# Fitting a nanobody to a UPF0102 protein

The site on NSCAC_1430, a UPF0102 protein from Candidatus Nitrosacidococcus tergens, posed a problem of mixed chemistry. Nonpolar side chains lay among histidines, a glutamine and exposed loop backbone, so a nanobody had to bury greasy surface without stranding polar groups. All structures and binding outcomes here were computed, and none was measured.

Target sequence: MNKNMNKGIQAEQLACDYLLAYGLSLIQRNYRCPYGEIDLIMEDRDSLIFIEVRYRTHNSFGSALESITTIKQHKIITTAQHYLHKMERIDKPCRFDAIGITPKQGGNSRIIWLVNAFQLN

Starting nanobody: EVQLVESGGGLVQAGGFLRLSCELRGSTISNYSMAWFRQAPGKEREFVAGMLYIPYYAEFVKGRFTISRDNAKSTVYLQMSSLKPEDTAIYFCARSDQFGGWRRESSYDYWGRGTQVTVSS

Structure prediction before any mutation:
Amino acid sequence: MNKNMNKGIQAEQLACDYLLAYGLSLIQRNYRCPYGEIDLIMEDRDSLIFIEVRYRTHNSFGSALESITTIKQHKIITTAQHYLHKMERIDKPCRFDAIGITPKQGGNSRIIWLVNAFQLN
Amino acid sequence: EVQLVESGGGLVQAGGFLRLSCELRGSTISNYSMAWFRQAPGKEREFVAGMLYIPYYAEFVKGRFTISRDNAKSTVYLQMSSLKPEDTAIYFCARSDQFGGWRRESSYDYWGRGTQVTVSS
Repeated sequence: MNKNMNKGIQAEQLACDYLLAYGLSLIQRNYRCPYGEIDLIMEDRDSLIFIEVRYRTHNSFGSALESITTIKQHKIITTAQHYLHKMERIDKPCRFDAIGITPKQGGNSRIIWLVNAFQLN
Repeated sequence: EVQLVESGGGLVQAGGFLRLSCELRGSTISNYSMAWFRQAPGKEREFVAGMLYIPYYAEFVKGRFTISRDNAKSTVYLQMSSLKPEDTAIYFCARSDQFGGWRRESSYDYWGRGTQVTVSS
């Protein structure tokens, strides 16, 4: 239980650091509302980016980049709309990305960034 | 072929009520952001109200207008109350295929022909 939460926290930090290195700016982590949660909210020059971080300790139903379920997508989208309304940023262009993290031998992790991991349709 | 058909416009006295309807034909409104824009003579088209899962409104109409949707009927509504002469305009329904940027006219992919609303003093 604690071991999995610590790896999830480490995975989110690793994803955040990775995206910062690519020039994105962090706005918020772990945004939560009654509809769900978003792991990372970041910004490039033009867009808000809502990021789902996927961590996998071993092969379970495919890669860390396995498609996010329709139910999960709906929760993320609704939570993102809640964020945009609450922060008065409805006029900002947005997208949904995913970061997949898998452990590698030697202590490092493989990181894969999927831009536009899902869309409304 | 995707087609948006507005109805419910007309002539009404100040302080009055109107309900606008917009039916989408040839596709669905489920999981798409739907919006109402308006254009008064000599002015640019401006955002009025929109909804994906949560409604949002332009500052000038908040409290007087209510957007709602019936996904089963592929129809979106604008309930207008406490109407003022300044609300006189052609009202357009629109659908966006993207997430975010919803106050911007350029974010909308499909447009209706509009319905005239005229508010007399």

Numbering is sequential along each chain, not by an antibody scheme. Initially, the binder's CDR1 lay by the target's C-terminal residues, CDR2 rested on helical surface around target Q81, and CDR3 reached toward target residues 90 to 96. Each mutant was made from, and compared with, the best design so far, called the parent.

## N31->G

What was modeled first was N31->G, and it appeared to enhance binding. This CDR1 position only grazed target L120 and N121, before and after. Binder Y32 gained contact with L120 but lost its hydrogen bond to N121, while binder I54 and W102 lost packing against target Y35 and I90, respectively. These changes did not explain the gain, though glycine may have let the loop relax. The mutant became the parent.

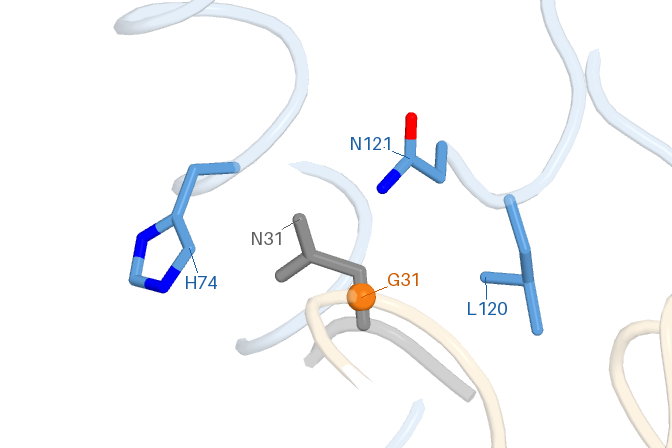
N31->G near target H74, L120 and N121, with the old side chain in gray, the new in orange and target residues in blue. Dashes in these pictures mark polar contacts in a single prediction; only those that persist from model to model count as bonds in the text.

## G31->D/G100->A

It would seem that G31->D/G100->A left predicted affinity far lower. Binder G100, in CDR3, had skimmed target L84, I90, K92, P93 and C94, and the mutant could not be placed reliably on the target. Even a methyl group can crowd a close-fitting backbone, but the new charge at 31 could also have been responsible. The parent was kept.

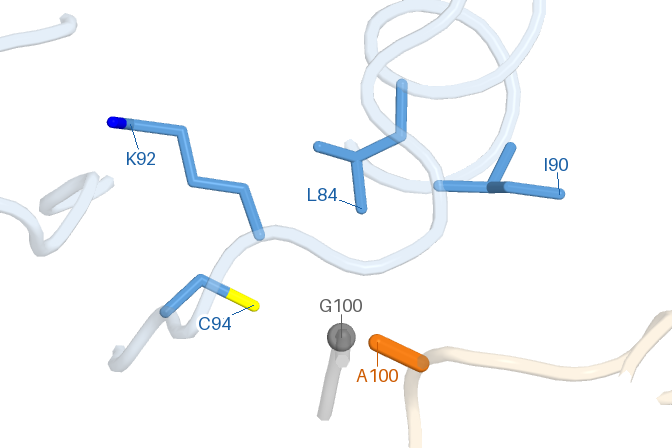
G100->A beside target L84, I90, K92 and C94.

## G31->N/S33->Q

For G31->N/S33->Q, the model expected binding to fall. In CDR1, N31 brushed target H74, L120 and N121, while Q33 traded serine's faint contact with L120 for an equally faint one with Q81. Binder Y32 lost its packing against L120. Neither amide found a hydrogen-bond partner on the target, and undoing the earlier glycine substitution could by itself have explained the decline. Neither substitution was kept.

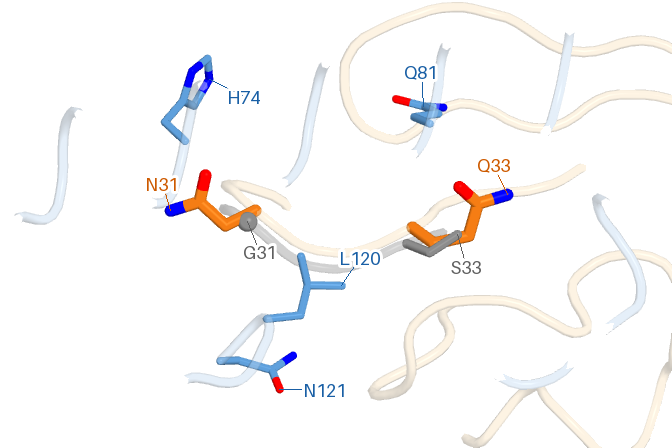
G31->N/S33->Q with target H74, Q81, L120 and N121.

## S33->I/I54->L

Modeled next was S33->I/I54->L, which appeared to enhance binding. Binder I33 rested against target L120, which serine had hardly reached, pairing two aliphatic side chains. In CDR2, L54 kept the backbone hydrogen bond to target Q81 and the packing with Q81 and H82, and added Y35 and T78.

Elsewhere, binder Y56 gained target H85 and R103 gained a backbone hydrogen bond to target D91, though F99 lost its backbone bond to target C94. Broader nonpolar contact plausibly helped, but this mutant could not divide the credit. Both substitutions were carried forward.

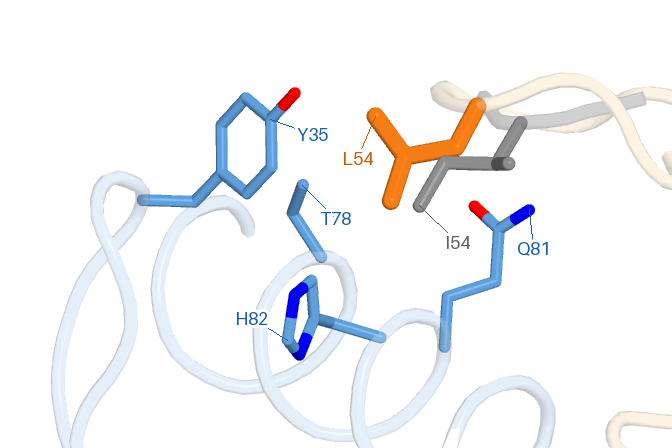
I54->L among target Y35, T78, Q81 and H82.

## P55->L/D97->N

It would seem that P55->L/D97->N left predicted affinity higher. In CDR2, proline had lightly touched target Q81 and H85, whereas leucine made no lasting contact. In CDR3, N97 only grazed target L120, as aspartate had. Binder F99, however, regained its backbone hydrogen bond to target C94. Freeing the proline backbone or removing a charge may have helped the loops settle, so any benefit was probably indirect. This became the parent.

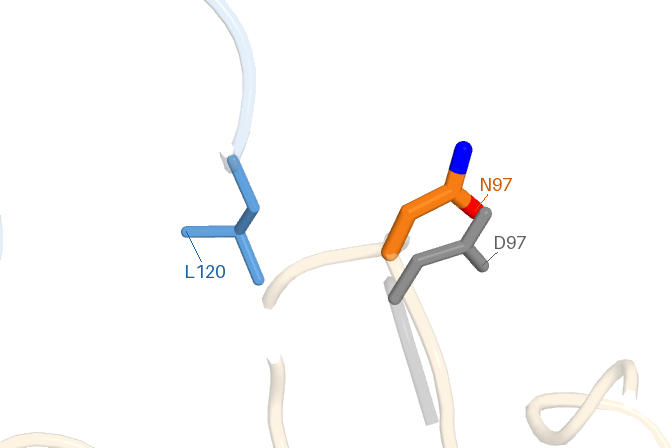
D97->N near target L120.

## Y53->H

For Y53->H, the model expected binding to hold about level. Like tyrosine, histidine at this CDR2 position lay against target H74, I77 and T78 and kept the backbone hydrogen bond to Q81. It added a hydrogen bond to H74, which may only have repaid the cost of taking those groups out of water. The parent kept Y53.

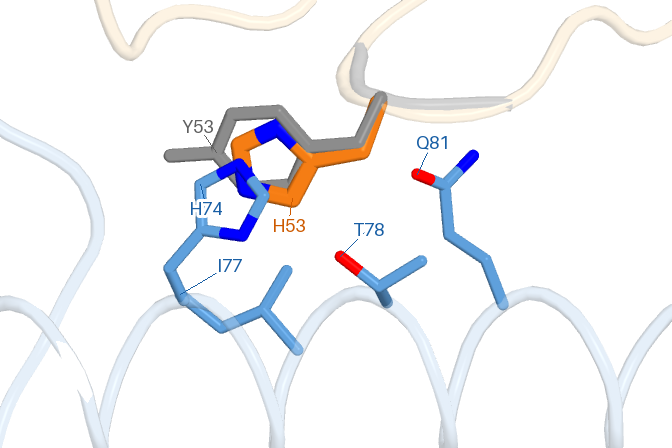
Y53->H against target H74, I77, T78 and Q81.

## L54->N/G101->K

The case modeled here was L54->N/G101->K, and it appeared to impair binding severely. Binder L54 had nestled among target Y35, T78, Q81 and H82, while G101 in CDR3 had bonded backbone to backbone with target I90 and K92. No dependable bound structure emerged. Asparagine may have covered the leucine's patch poorly, or lysine may have been unwelcome beside target K92. Both were discarded.

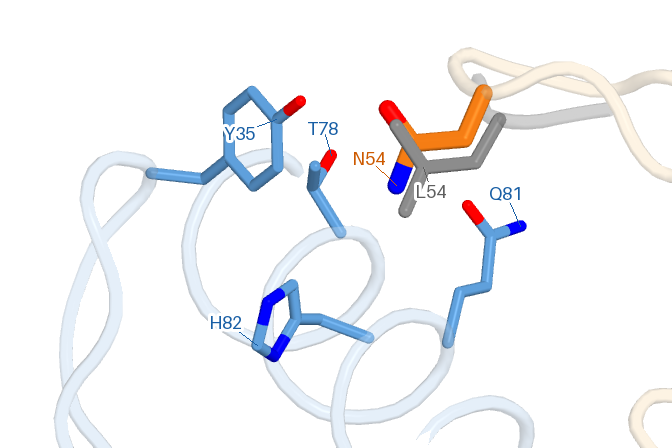
L54->N with target Y35, T78, Q81 and H82.

## Y56->S

It would seem that Y56->S left predicted affinity much lower. In the parent, this CDR2 tyrosine lay across target Q81, H85 and I90 and hydrogen-bonded to the Q81 backbone. Serine retained only a glancing contact with I90, and binder R103 lost its backbone bond to target D91. A hydroxyl was apparently of little use without the ring's reach and surface. Y56 stayed.

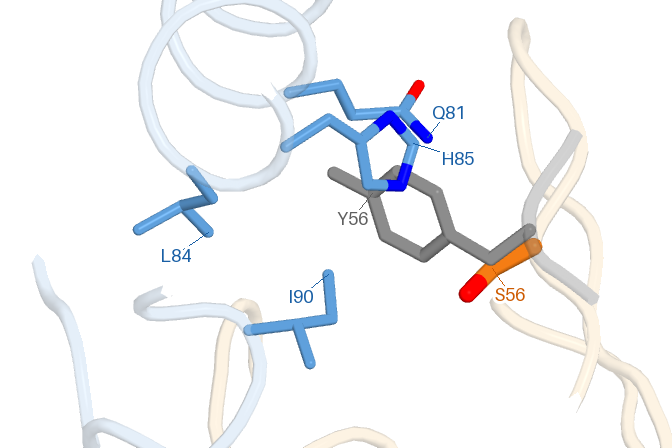
Y56->S near target Q81, L84, H85 and I90.

## Y56->N/G101->L

For Y56->N/G101->L, the model expected binding to fall. Binder N56 kept contact with target I90 but gave up Q81 and H85. L101 preserved the backbone bonds to target I90 and K92 and added packing with K92 and P93, so there was room for a side chain. However, binder F99 and R104 lost their hydrogen bonds to the backbone of target C94 and D91, respectively. Losing the tyrosine was a likely contributor, and the parent was unchanged.

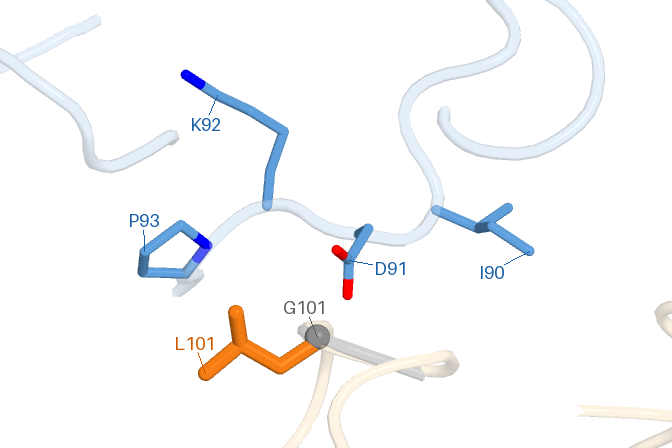
G101->L beside target I90, D91, K92 and P93.

## I33->S

What was modeled in this case was the reversion I33->S, and it appeared to impair binding greatly. Firm contact with target L120 dwindled to a light touch, and binder R103 lost its salt bridge with target D91. This isolated one half of the earlier S33->I/I54->L pair: in the present parent, isoleucine mattered in its own right, probably by shielding L120 from water. I33 was retained.

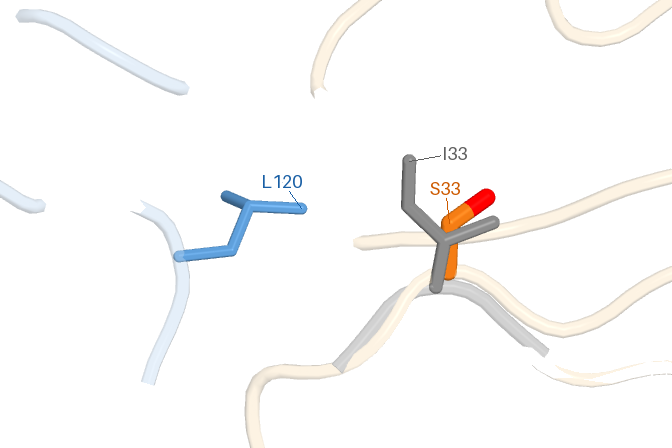
I33->S next to target L120.

## L52->F/G100->P

It would seem that L52->F/G100->P left predicted affinity far lower. Binder L52 in CDR2 had fitted against target Q81 and L120, and G100 had lain close to I90, K92 and C94. The model found no convincing placement for the mutant. Phenylalanine may have been too bulky, or proline may have distorted CDR3 between its hydrogen-bonding residues. Neither was adopted.

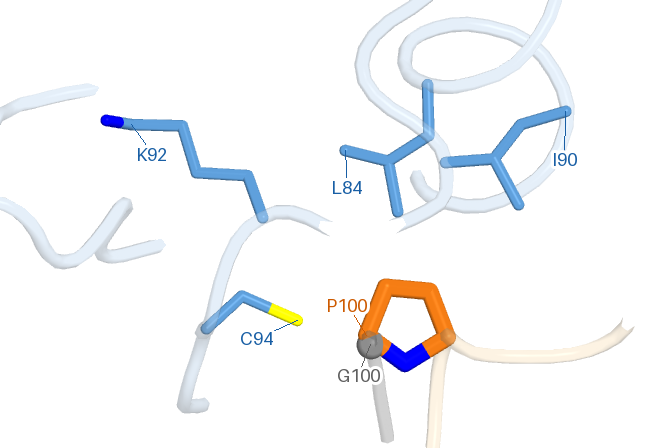
G100->P by target L84, I90, K92 and C94.

## G100->E

For G100->E, the model expected binding to fall steeply. The bound arrangement again became uncertain, this time from a single substitution. Glycine had made only slight contact with target I90, K92 and C94, so its value probably lay in its small size or the backbone angles it allowed. That reading also fitted the alanine and proline mutants, although each carried another change. G100 stayed.

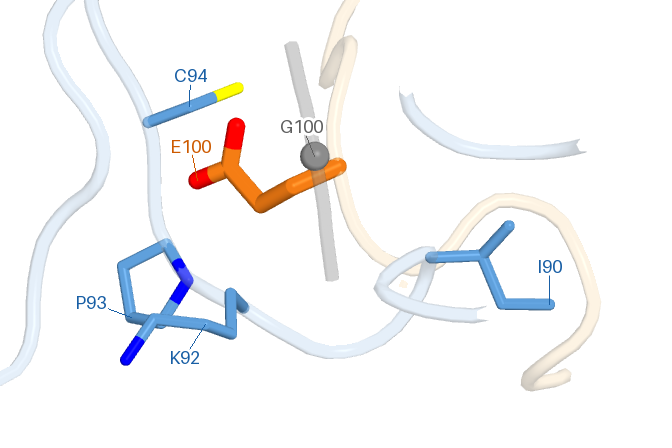
G100->E near target I90, K92, P93 and C94.

## G31->Q/Y56->R

Modeled here was G31->Q/Y56->R, which appeared to impair binding severely. No trustworthy complex was obtained, so the new contacts could not be read. The mutant put a side chain back near target L120 and N121 and replaced the ring spanning Q81, H85 and I90 with a flexible cation. Earlier results made both substitutions suspect, and neither was kept.

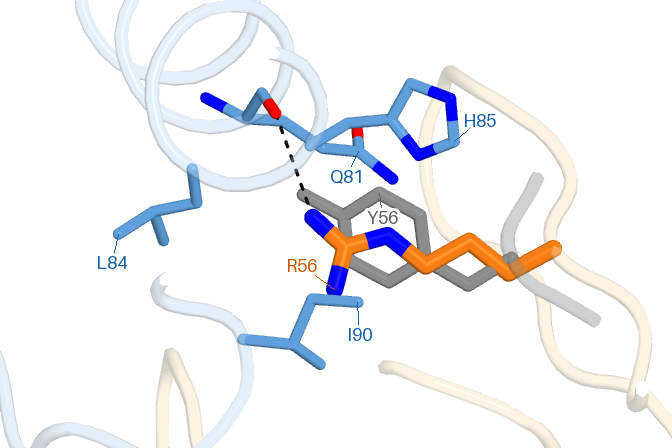
Y56->R with target Q81, L84, H85 and I90.

## L54->E/F99->I

It would seem that L54->E/F99->I left predicted affinity much lower. Binder F99 in CDR3 had filled a largely nonpolar pocket formed by target I77, A80, Q81, L84, C94, F96 and L120. Isoleucine lost I77, A80 and the backbone bond to C94. Meanwhile E54 packed only with Q81, losing Y35, T78, H82 and its backbone hydrogen bond. Some neighboring contacts rearranged, but an underfilled pocket and a charge replacing leucine were both plausible costs. The parent stood.

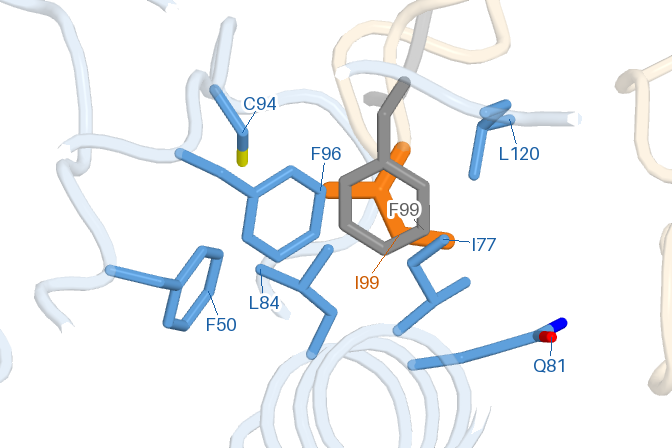
F99->I among target F50, I77, Q81, L84, C94, F96 and L120.

## Y56->L/G101->W

For Y56->L/G101->W, the model expected binding to fall. Binder L56 reached only target I90, suggesting that hydrophobicity alone could not replace tyrosine. W101 kept the backbone bonds to target I90 and K92 and spread over D91, K92 and P93, while binder R104 lost its bond to the D91 backbone. The decline was milder than with Y56->S, but whether leucine or tryptophan softened it remained unresolved. Neither was carried forward.

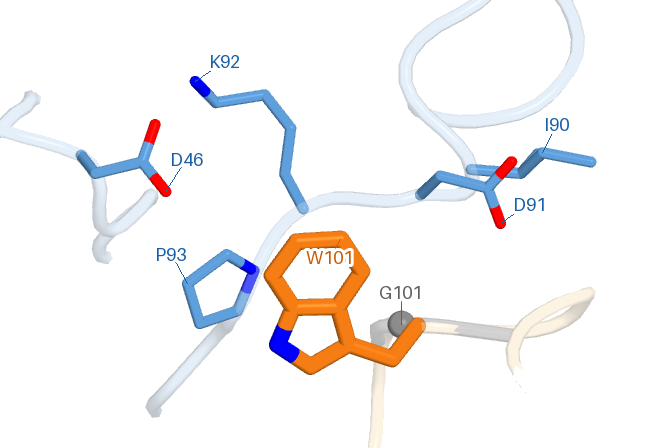
G101->W with target D46, I90, D91, K92 and P93.

## F99->Y

What was modeled in this case was F99->Y, and it appeared to impair binding. Tyrosine still met target I77, C94, F96 and L120, but lost A80, Q81, L84 and the backbone bond to C94. Its hydroxyl found no hydrogen-bond partner on the target and probably shifted the ring within this greasy pocket. The parent kept F99.

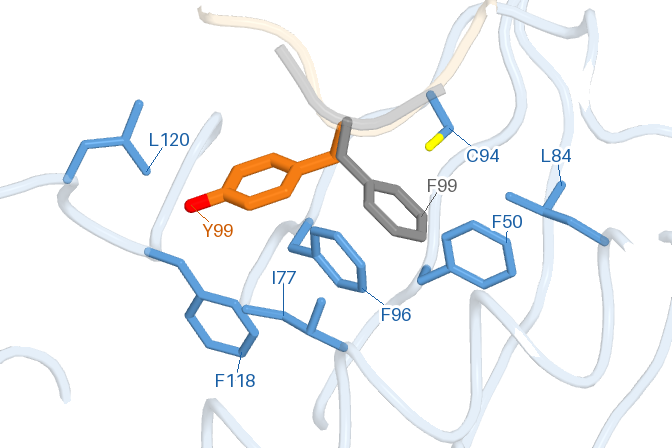
F99->Y among target F50, I77, L84, C94, F96, F118 and L120.

## Y53->R

It would seem that Y53->R left predicted affinity roughly where it was. Arginine kept the packing with target H74, I77 and T78 and the backbone bond to Q81, and added a hydrogen bond to T78. Elsewhere, binder R104 gained a salt bridge with target D46. As with histidine, extra polar contacts brought no clear advantage, suggesting that this position mainly needed to cover the helix. Y53 remained.

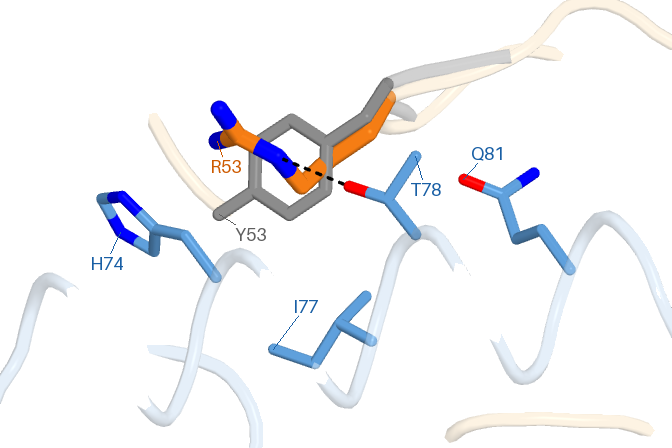
Y53->R against target H74, I77, T78 and Q81.

## W102->S

For W102->S, the model expected binding to fall sharply. This CDR3 tryptophan had leaned on target Q81 and I90 and bonded backbone to backbone with I90. Serine merely brushed I90 and D91, and both that bond and the salt bridge from binder R103 to target D91 disappeared. The indole probably held the loop where those polar contacts could form. W102 was retained.

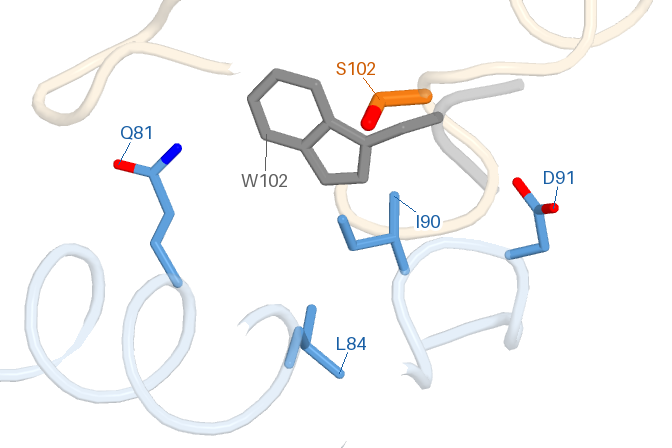
W102->S near target Q81, L84, I90 and D91.

## The best design and what the target wants

The best design carried N31->G/S33->I/I54->L/P55->L/D97->N. It was predicted to bind far better than the starting nanobody, with a confidently modeled interface.

Final nanobody: EVQLVESGGGLVQAGGFLRLSCELRGSTISGYIMAWFRQAPGKEREFVAGMLYLLYYAEFVKGRFTISRDNAKSTVYLQMSSLKPEDTAIYFCARSNQFGGWRRESSYDYWGRGTQVTVSS

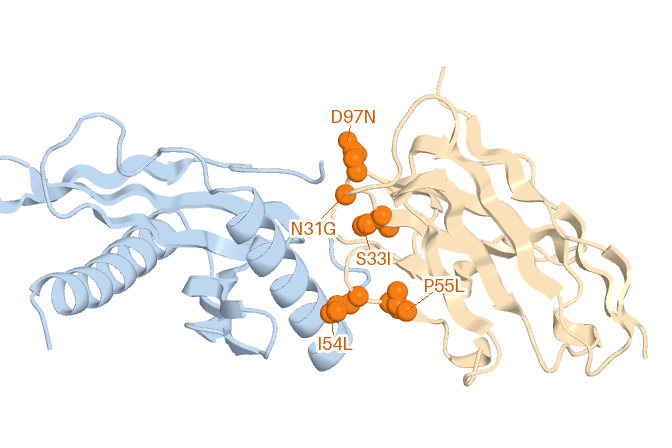
The whole final complex, with the target in pale blue, the binder in pale orange and side chains that differ from the start as orange spheres.

The predictions favored a core of well-fitted nonpolar and aromatic binder side chains: phenylalanine at 99 in the pocket lined by target I77, L84 and F96, isoleucine at 33 against target L120, tyrosine at 56 across target Q81, H85 and I90, and tryptophan at 102 against Q81 and I90. Leucines at 52 and 54 belonged to this surface too, though they, like L55 and N97, were never tested alone.

Around that core, the predictions favored glycine at binder positions 31 and 100, and a CDR3 backbone able to hydrogen-bond with target I90, K92 and C94, with binder R103 and R104 engaging target D91. Position 53 accepted tyrosine, histidine or arginine about equally. Position 101 had room for leucine or tryptophan, with no demonstrated benefit.

The changes to avoid, by these predictions, were shrinking binder 33, 56 or 102 to serine, adding a hydroxyl to F99, and putting glutamate, or probably any side chain, at 100. Extra polar contacts at 53 were no clear gain, so preserving the nonpolar fit and the backbone pairing came first.